# A nanobody interface with a STAS domain protein

The target is a STAS domain-containing protein from Planctomycetota, and the sequence shown may be just one domain of it.

Target sequence: MPLNTWSDDILIAELSDEPMFSEDMDGLLQRLEESVKSEESIPNIIVDLKSVATVNSSNLGALLKLRTTLGQNDRRILICSVSDGVWTALLATGLDRVFAFSEDVTTALAMLQLEG

Starting nanobody (VHH): QVQLVESGGGLVQAGGSLRLSCAASGRTSSIQKTGWFRQAQGKEREFVATISSSSGSTYYTNSVKGRFTISRDDATNTVYLQMNSLKPEDTAIYYCAAIARIPRGGGPGPYYSAYWGQGTQVTVSS

Computed backbone of the complex, before any changes:
């Protein structure tokens, strides 16, 4: 799974189209649930969709579960590099109002750093 | 969109002071936070200071606390970085960055973009 630990506090998850999307999200969610259970530190997460052309309802459900887990631990999720096709799916489901988005990873990093 | 123009960089002796300015134009009401980053030769860009557009709250990286002050002038849409007691280690290109909330078409959800100035060189001689 292409995870990039940018700092102790920020993890960048680079997702891809199926089948890797589901595999990578399952792995990430399992890792986070284990960290919560073990009372380990939880990073803020940037989800980079640069290599994702399409999403299905299961993919969106996984992102929502990630958001819930992070929110319960006072952590942030930011979604970035969203293609027009994926954006259309987010609009159709109303999830554009649920998540915070940024243009790219650099913007998301700056956002988290500037939030202090 | 938002445009940022930095000014105020230059050469200064250790112990001296400089004041950097970051003038914002365009959709400035969309700006949520403005800050300064710096990049020394051979190093990664690092956070220096930030100020919130809504609360005015400030935050600084440890190496500049007590020496640098970030402030803003809402009337001119300008953010300042007052740099006192400068050290050779402060030598870097300083970048102004602003985070703006500008909706992506088709929905009102929170969509953020970063805008960067081109940078201004600060050189502190020993």
């Amino acid at each position: 799974m292409p995870l990039n630990t940018w700092s102790d506090d920020i993890l960048i998850a680079e997702l891809s189209d199926e089948p890797m999307f589901s595999e990578d999200m399952d792995g990430l969610l399992q890792r986070l649930e284990e960290s919560v259970k073990s009372e380990e530190s939880i990073p803020n997460i940037i989800v980079d969709l640069k290599s994702v052309a399409t999403v299905n309802s299961s993919n969106l459900g996984a992102l929502l579960k990630l958001r819930t887990t992070l929110g319960q631990n006072d952590r942030r999720i930011l979604i970035c590099s969203v293609s027009d096709g994926v954006w259309t799916a987010l609009l159709a489901t109303g999830l554009d109002r649920v998540f915070a988005f940024s243009e790219d990873v650099t913007t998301a990093l700056a956002m988290l750093q500037l939030e202090g | 969109q938002v445009q940022l123009v930095e000014s105020g960089g230059g050469l200064v002796q250790a112990g001296g002071s400089l004041r950097l300015s970051c003038a914002a134009s365009g959709r400035t009401s969309s700006i949520q936070k403005t800050g300064w980053f710096r990049q020394a030769q051979g190093k990664e860009r690092e956070f220096v200071a930030t100020i919130s557009s809504s609360s005015g709250s400030t935050y600084y990286t440890n190496s500049v606390k007590g020496r640098f002050t970030i402030s803003r002038d809402d009337a001119t849409n300008t953010v300042y970085l007052q740099m006192n007691s400068l050290k050779p280690e402060d030598t870097a290109i300083y970048y102004c960055a602003a985070i703006a909330r500008i909706p992506r078409g088709g929905g009102p959800g929170p969509y953020y973009s970063a805008y960067w100035g081109q940078g201004t060189q600060v050189t502190v001689s020993s």

Numbering is sequential along each chain and follows no antibody scheme. The site on the target comprises helical residues including Asp84, Trp87, Asp96 and Arg97, a strand from Ala100 to Ser102, an acidic loop at Glu103 and Asp104, and a helix from Thr106 to Glu115. The binder's CDR3 reaches across these elements, while CDR1, CDR2 and framework residues gather around target Leu114.

All structures and outcomes here are computed predictions, and none has been checked by experiment. Each round makes one or more replacements in the running best, and only improvements are carried forward.

## CDR3 along the strand and its flanks

Round 1 tries Y112N, and predicted binding deteriorates sharply relative to the starting design. Binder Tyr112 forms backbone hydrogen bonds with target Phe101 and Glu103 and rests against Met111. The variant cannot be placed reliably on the target. Asparagine has the same backbone groups, so the result suggests that the tyrosine side chain helps to hold this pairing in place.

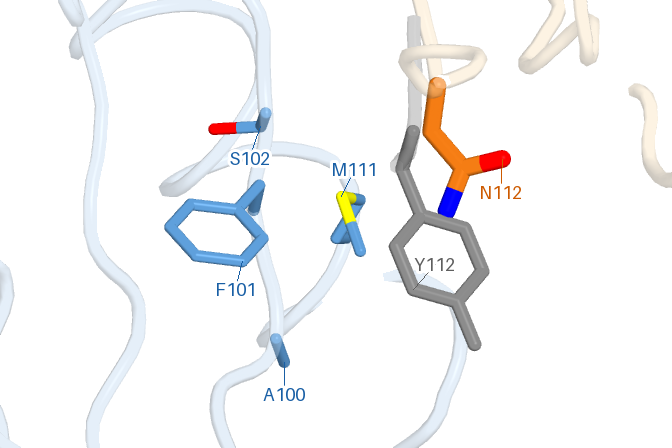
Y112N is shown with target Ala100, Phe101, Ser102 and Met111, with the old side chain in gray, the new one in orange and target residues in blue. The close-ups each come from a single predicted structure, whose polar contacts are dashed; only those that persist from model to model count as bonds in the text.

In round 2, S113D improves predicted binding. Binder Ser113 only grazes target Glu103 and Thr107, whereas aspartate lies against Glu103 and hydrogen-bonds to Thr107. A carboxylate is a good acceptor for a threonine hydroxyl. That gain apparently outweighs both the like charge of Glu103 and a lost contact between binder Pro110 and target Ala100. Asp113 is carried forward.

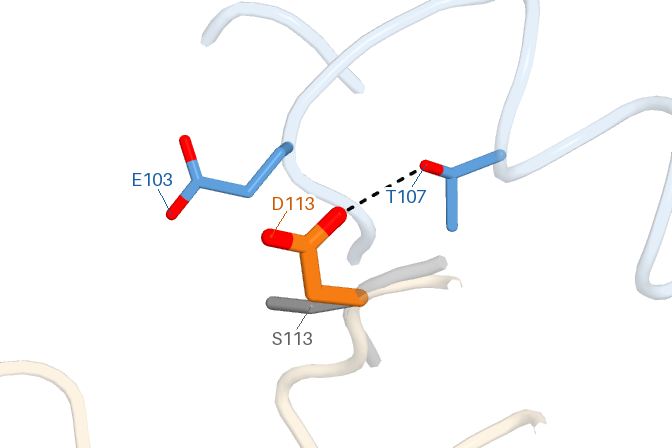
S113D is shown with target Glu103 and Thr107.

In round 3, modelled binding by the P108A variant surpasses that of the running best. Like the proline, binder Ala108 touches target Arg97, but its backbone also hydrogen-bonds to Asp96, and binder Pro110 regains its contact with target Ala100. Removing a proline ring frees an amide group and relaxes the backbone, which may let the loop settle more closely. Ala108 joins Asp113 in the running best.

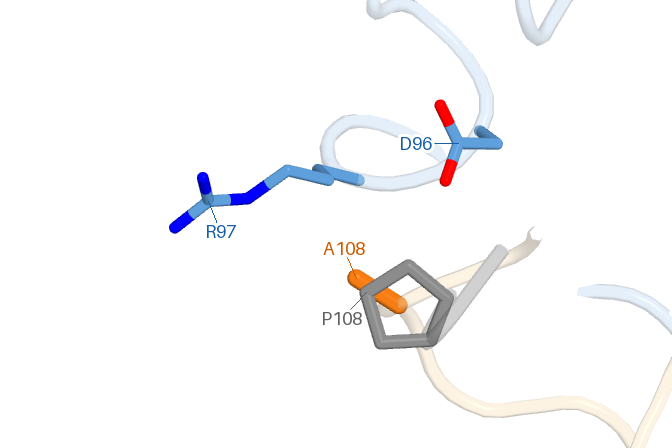
P108A is shown with target Asp96 and Arg97.

Round 4 tests R104I+Y111R, and predicted affinity is greatly diminished. Binder Arg104 forms a salt bridge with target Asp84, hydrogen-bonds to the backbone of Val82 and Ser83, and leans on Trp87. Binder Tyr111 lies against target Trp87, Phe101, Ser102 and Glu103, with a hydrogen bond to the last. The variant has no dependable bound arrangement. Isoleucine cannot supply arginine's polar bonds, and arginine lacks tyrosine's aromatic ring, so either replacement could be responsible.

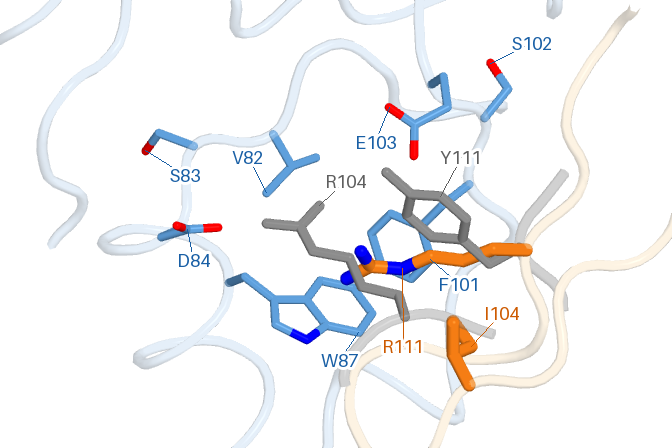
R104I+Y111R is laid onto the earlier design's pose, beside target Val82, Ser83, Asp84, Trp87, Phe101 and Glu103.

## Beside the acidic loop

If I102Y+D113L is introduced, as in round 5, the prediction is impaired binding. Binder Ile102 sits against target Glu103, which the new tyrosine hardly reaches. Binder Leu113 still touches Glu103 and removes a negative charge from beside the acidic loop, but it cannot hydrogen-bond to target Thr107 as aspartate does. Any relief from repulsion seems too small to cover these losses, whose separate costs are unknown.

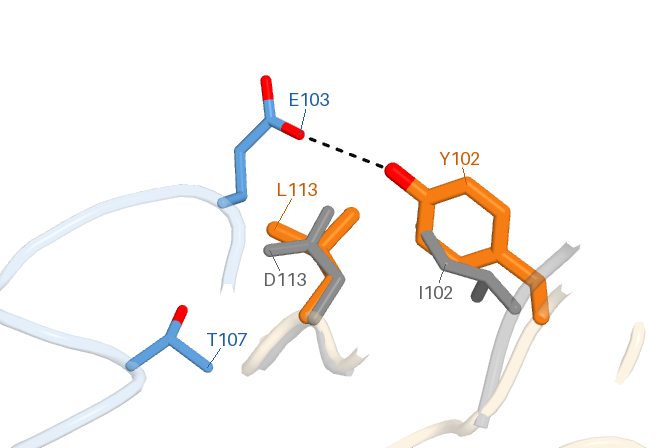
I102Y+D113L is shown with target Glu103 and Thr107.

Round 6 brings D113E, and relative to the running best, computed binding deteriorates greatly. Glutamate keeps the charge but is longer by a methylene group. It merely brushes target Thr107, the hydrogen bond is gone, and neither it nor binder Ile102 rests against target Glu103. The position appears to depend on exactly where the carboxylate sits, so even a conservative replacement can be costly.

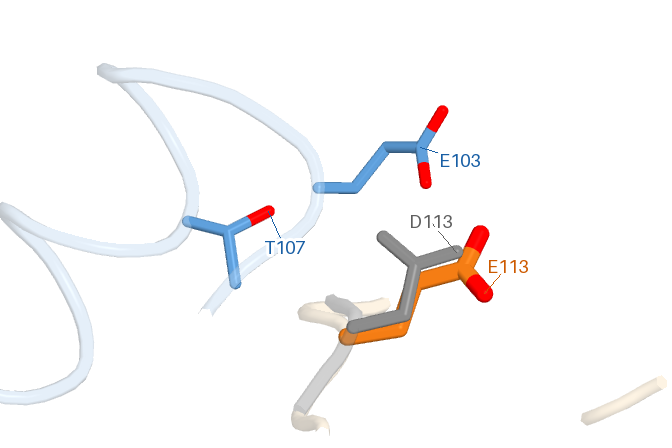
D113E is shown with target Glu103 and Thr107.

In round 7, G105P+D113S weakens predicted binding. Proline preserves the backbone hydrogen bond from binder position 105 to target Trp87. Binder Ser113 hydrogen-bonds to target Glu103 instead of Thr107, while binder Tyr111 loses its own bond to Glu103 and its contact with Trp87. The result agrees with the preference for aspartate in round 2, although stiffening of the loop by proline may also contribute.

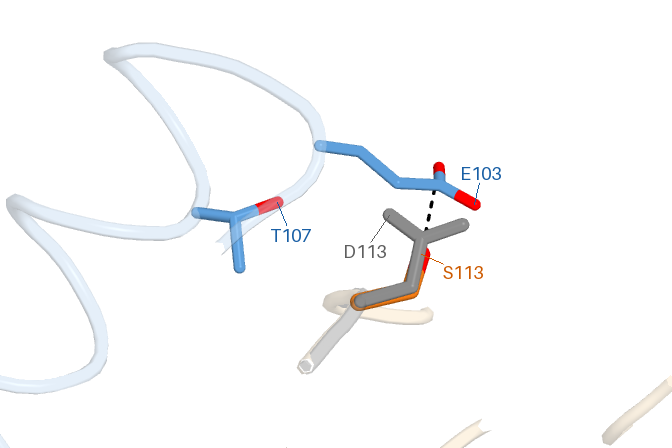
The D113S replacement is shown with target Glu103 and Thr107.

## CDR3 near target Trp87 and Phe101

In round 8, predicted binding by the G109D+Y111G variant trails far behind the running best. Binder Gly109 skims target Asp96 and Arg97, so aspartate adds bulk and negative charge near an acidic residue. Glycine at binder position 111 removes the ring that meets target Trp87 and Phe101. No trustworthy complex emerges, and the two effects cannot be separated.

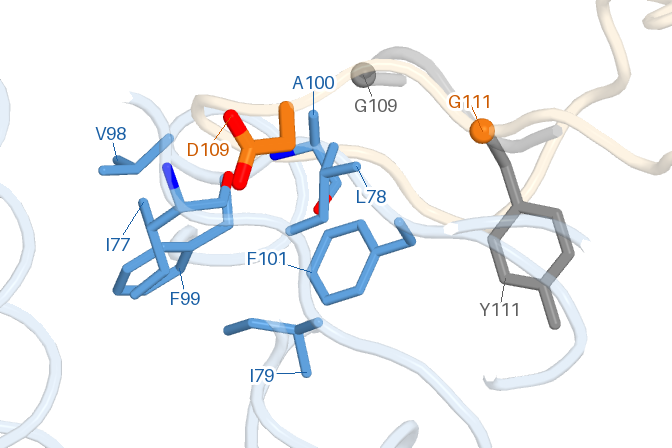
G109D+Y111G is laid onto the earlier design's pose, with target Ile77 to Ile79 and Val98 to Phe101.

Round 9 tests Y111I alone, and expected affinity is much diminished. The binder's position on the target becomes uncertain. Isoleucine is hydrophobic, but its branched side chain offers neither a flat face for target Trp87 and Phe101 nor a hydroxyl for Glu103. Hydrophobicity by itself therefore seems insufficient here.

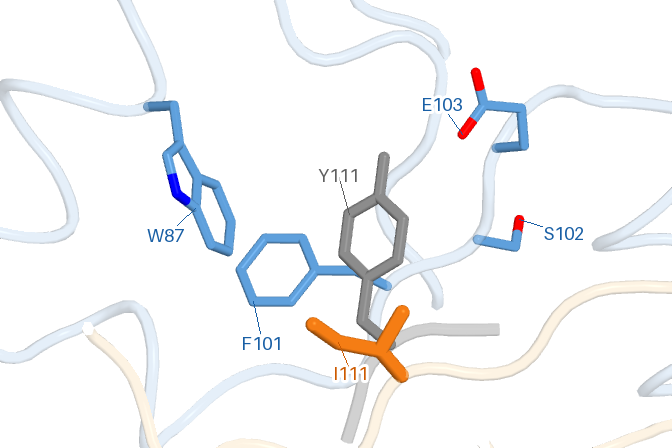
Y111I is shown with target Trp87, Phe101, Ser102 and Glu103.

If G106N+Y111R is introduced, as in round 10, the computed verdict is severe impairment. Binder Gly106 makes only glancing contact with target Leu91 and Asp96, and the variant gives no reliable complex to inspect. Y111R also appears in round 4, which casts suspicion on the loss of the aromatic ring, but neither round isolates it.

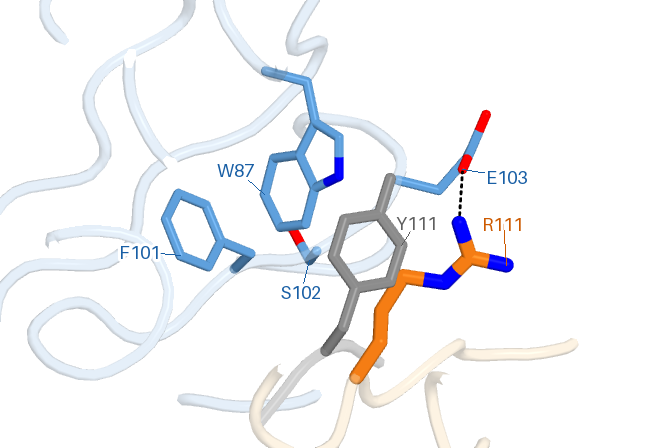
The Y111R replacement is shown with target Trp87, Phe101, Ser102 and Glu103.

## The helices on either side of the strand

Round 11 tries A114L, and modelled binding deteriorates relative to the running best. Binder Ala114 sits against target Thr107 and hydrogen-bonds to it through its backbone. Leucine spreads over Thr106, Thr107 and Ala110 but loses that bond, and the binder's framework residue Phe37 parts from target Ala110, Gln113 and Leu114. The larger side chain may act as a wedge, gaining local contact at the expense of the wider fit.

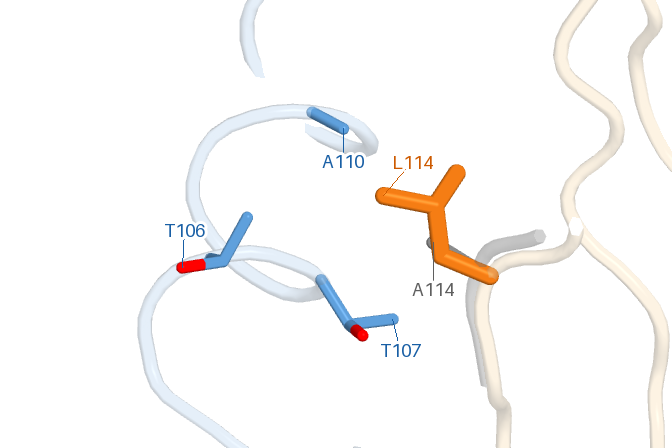
A114L is shown with target Thr106, Thr107 and Ala110.

In round 12, G109Y greatly weakens predicted binding. Tyrosine, like glycine, scarcely meets target Asp96 and Arg97. Elsewhere, binder Asp113 moves away from the like charge of target Asp104, so the contacts do not explain the loss. One possibility is that the loop needs a backbone shape that glycine adopts most easily.

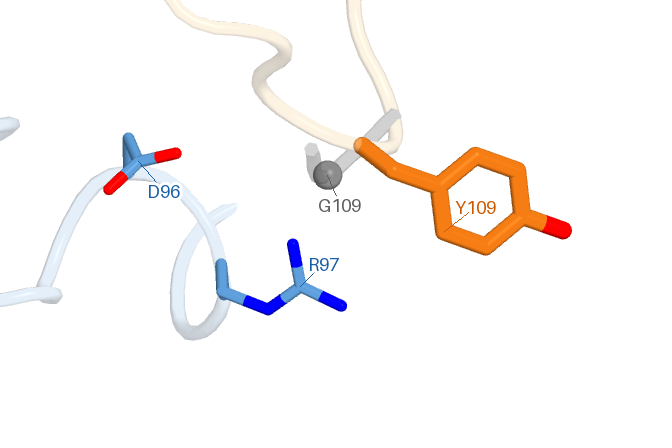
G109Y is shown with target Asp96 and Arg97.

In round 13, computed binding by the Y111N variant falls far short of the running best. No well-defined binding geometry is found. Asparagine can form hydrogen bonds, but it is probably too small to cover target Trp87 and Phe101 while reaching Glu103, as binder Tyr111 does. Polarity by itself seems no more adequate than hydrophobicity.

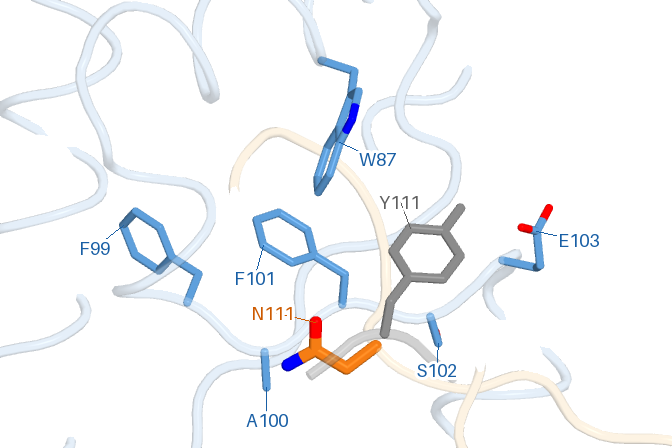
Y111N is laid onto the earlier design's pose, with target Trp87 and Phe99 to Glu103.

Round 14 tests Y111L, and predicted affinity is sharply diminished. Again the binder cannot be positioned with confidence. Leucine branches farther from the backbone than isoleucine, so the outcome of round 9 is unlikely to reflect the branch point alone. Together, the variants suggest a need for tyrosine's ring, its hydroxyl, or both.

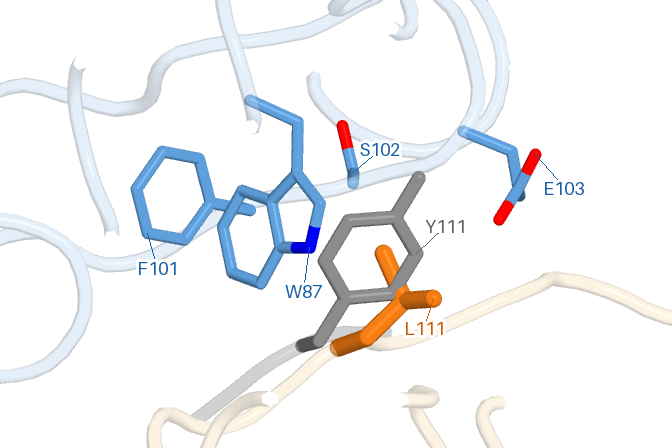
Y111L is shown with target Trp87, Phe101, Ser102 and Glu103.

## Around target Leu114 and back along CDR3

If T50S is introduced in CDR2, as in round 15, the prediction is improved binding. In the running best, binder Thr50 touches target Leu114 but lacks the hydrogen bond to its backbone seen in the starting design. Serine keeps the contact and restores the bond, perhaps because its hydroxyl turns more freely without the neighbouring methyl group. Binder Tyr111 loses contact with target Ser102, which appears tolerable. Ser50 is carried forward with Ala108 and Asp113.

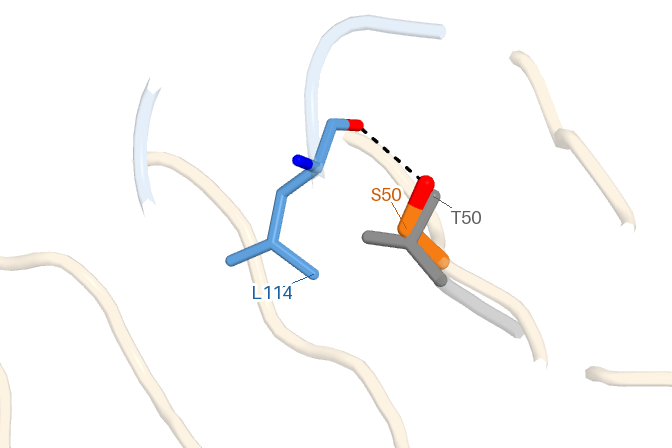
T50S is shown with target Leu114.

Round 16 brings Y112R, and predicted binding deteriorates steeply relative to the running best. Arginine retains the backbone hydrogen bonds with target Phe101 and Glu103 and the contact with Met111, so no lost contact accounts for the result. Taken with round 1, it suggests that an aromatic ring suits this largely nonpolar patch better than a small polar or long charged side chain.

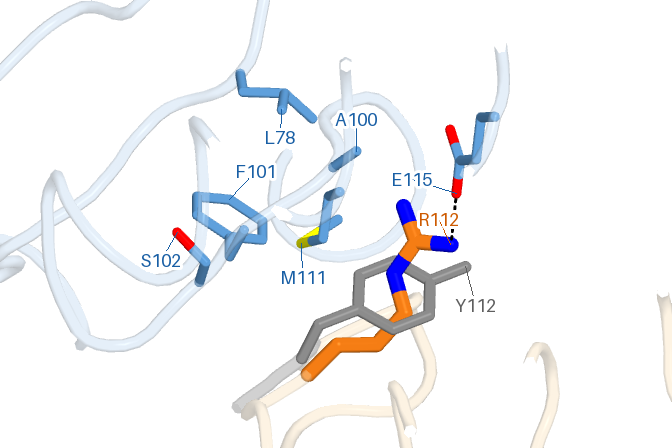
Y112R is shown with target Leu78, Ala100, Phe101, Ser102, Met111 and Glu115.

In round 17, G109R strongly weakens modelled binding. Where glycine makes little contact, arginine lies against target Arg97 and hydrogen-bonds to its backbone. However, binder Pro110 loses its contact with target Ala100 and its backbone bond with Phe101, while binder Asp113 no longer has its charge close to target Glu103. As with tyrosine in round 12, a large side chain here may distort the loop, this time disturbing its pairing with the strand.

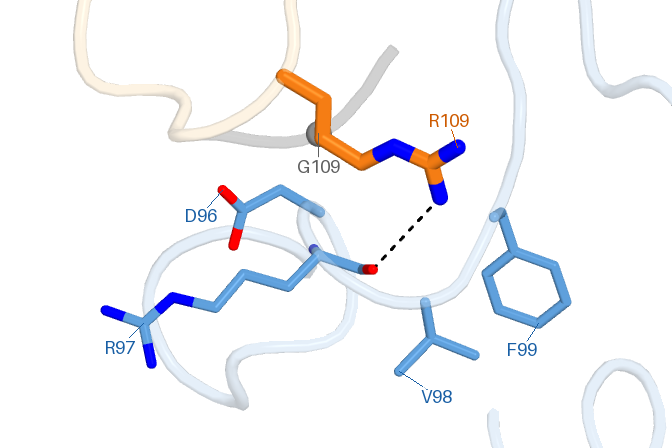
G109R is shown with target Asp96, Arg97, Val98 and Phe99.

In round 18, predicted binding by the K33L+A108T variant surpasses that of the running best. In CDR1, binder Leu33 touches target Leu114 and Glu115 just as lysine does, and may be a better nonpolar partner for Leu114. Binder Thr108 keeps the backbone hydrogen bond to target Asp96 but gives up the contact with Arg97. The contacts show no clear source for the gain, and neither replacement can be credited alone. Both are kept.

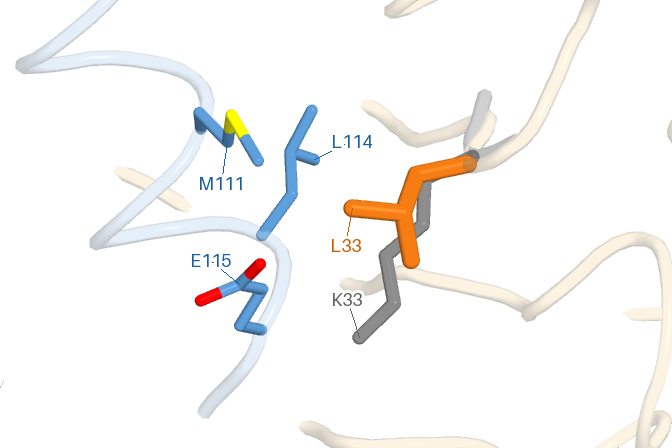
The K33L replacement is shown with target Met111, Leu114 and Glu115.

## The interface as a whole

The best design overall carries K33L+T50S+P108T+S113D. Its predicted binding is far better than that of the starting nanobody, and its interface is modelled with confidence.

Final sequence: QVQLVESGGGLVQAGGSLRLSCAASGRTSSIQLTGWFRQAQGKEREFVASISSSSGSTYYTNSVKGRFTISRDDATNTVYLQMNSLKPEDTAIYYCAAIARIPRGGGTGPYYDAYWGQGTQVTVSS

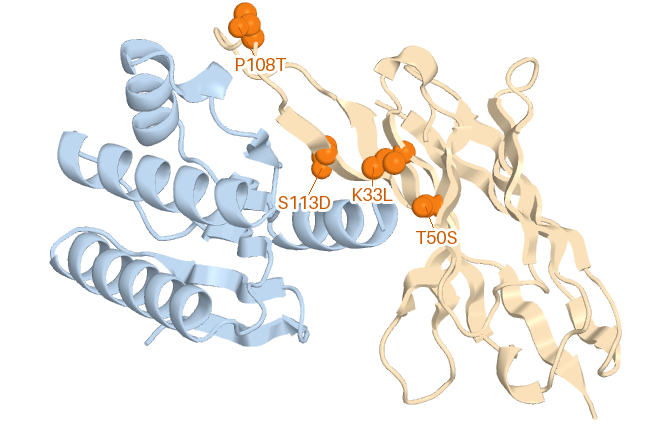
The whole final complex is shown with the target in pale blue, the binder in pale orange and the side chains that differ from the start as orange spheres.

The predictions favor a CDR3 that pairs with the target strand through the backbones of binder Pro110 and Tyr112. They favor tyrosine at both 111 and 112, the first against target Trp87, Phe101 and Glu103 and the second against Met111. Around this core, the preferred binder residues are glycine at 109, aspartate at 113 and a small alanine at 114, the last two hydrogen-bonding to target Thr107. At binder position 108, alanine or threonine allows a backbone bond to target Asp96.

Around target Leu114, the favored design places a small hydrogen-bonding serine at binder position 50 among the nonpolar Leu33, Phe37, Phe47 and Ile99. Across the site, binder Arg104 supplies a positive charge for target Asp84. The individual contributions of this arginine and the nonpolar group remain untested.

The predictions argue against nonaromatic residues at binder positions 111 and 112, bulky ones at 109 and 114, and a longer acid at 113. They also suggest that a new local contact is a poor exchange when it displaces the strand pairing or the framework's fit against the helix.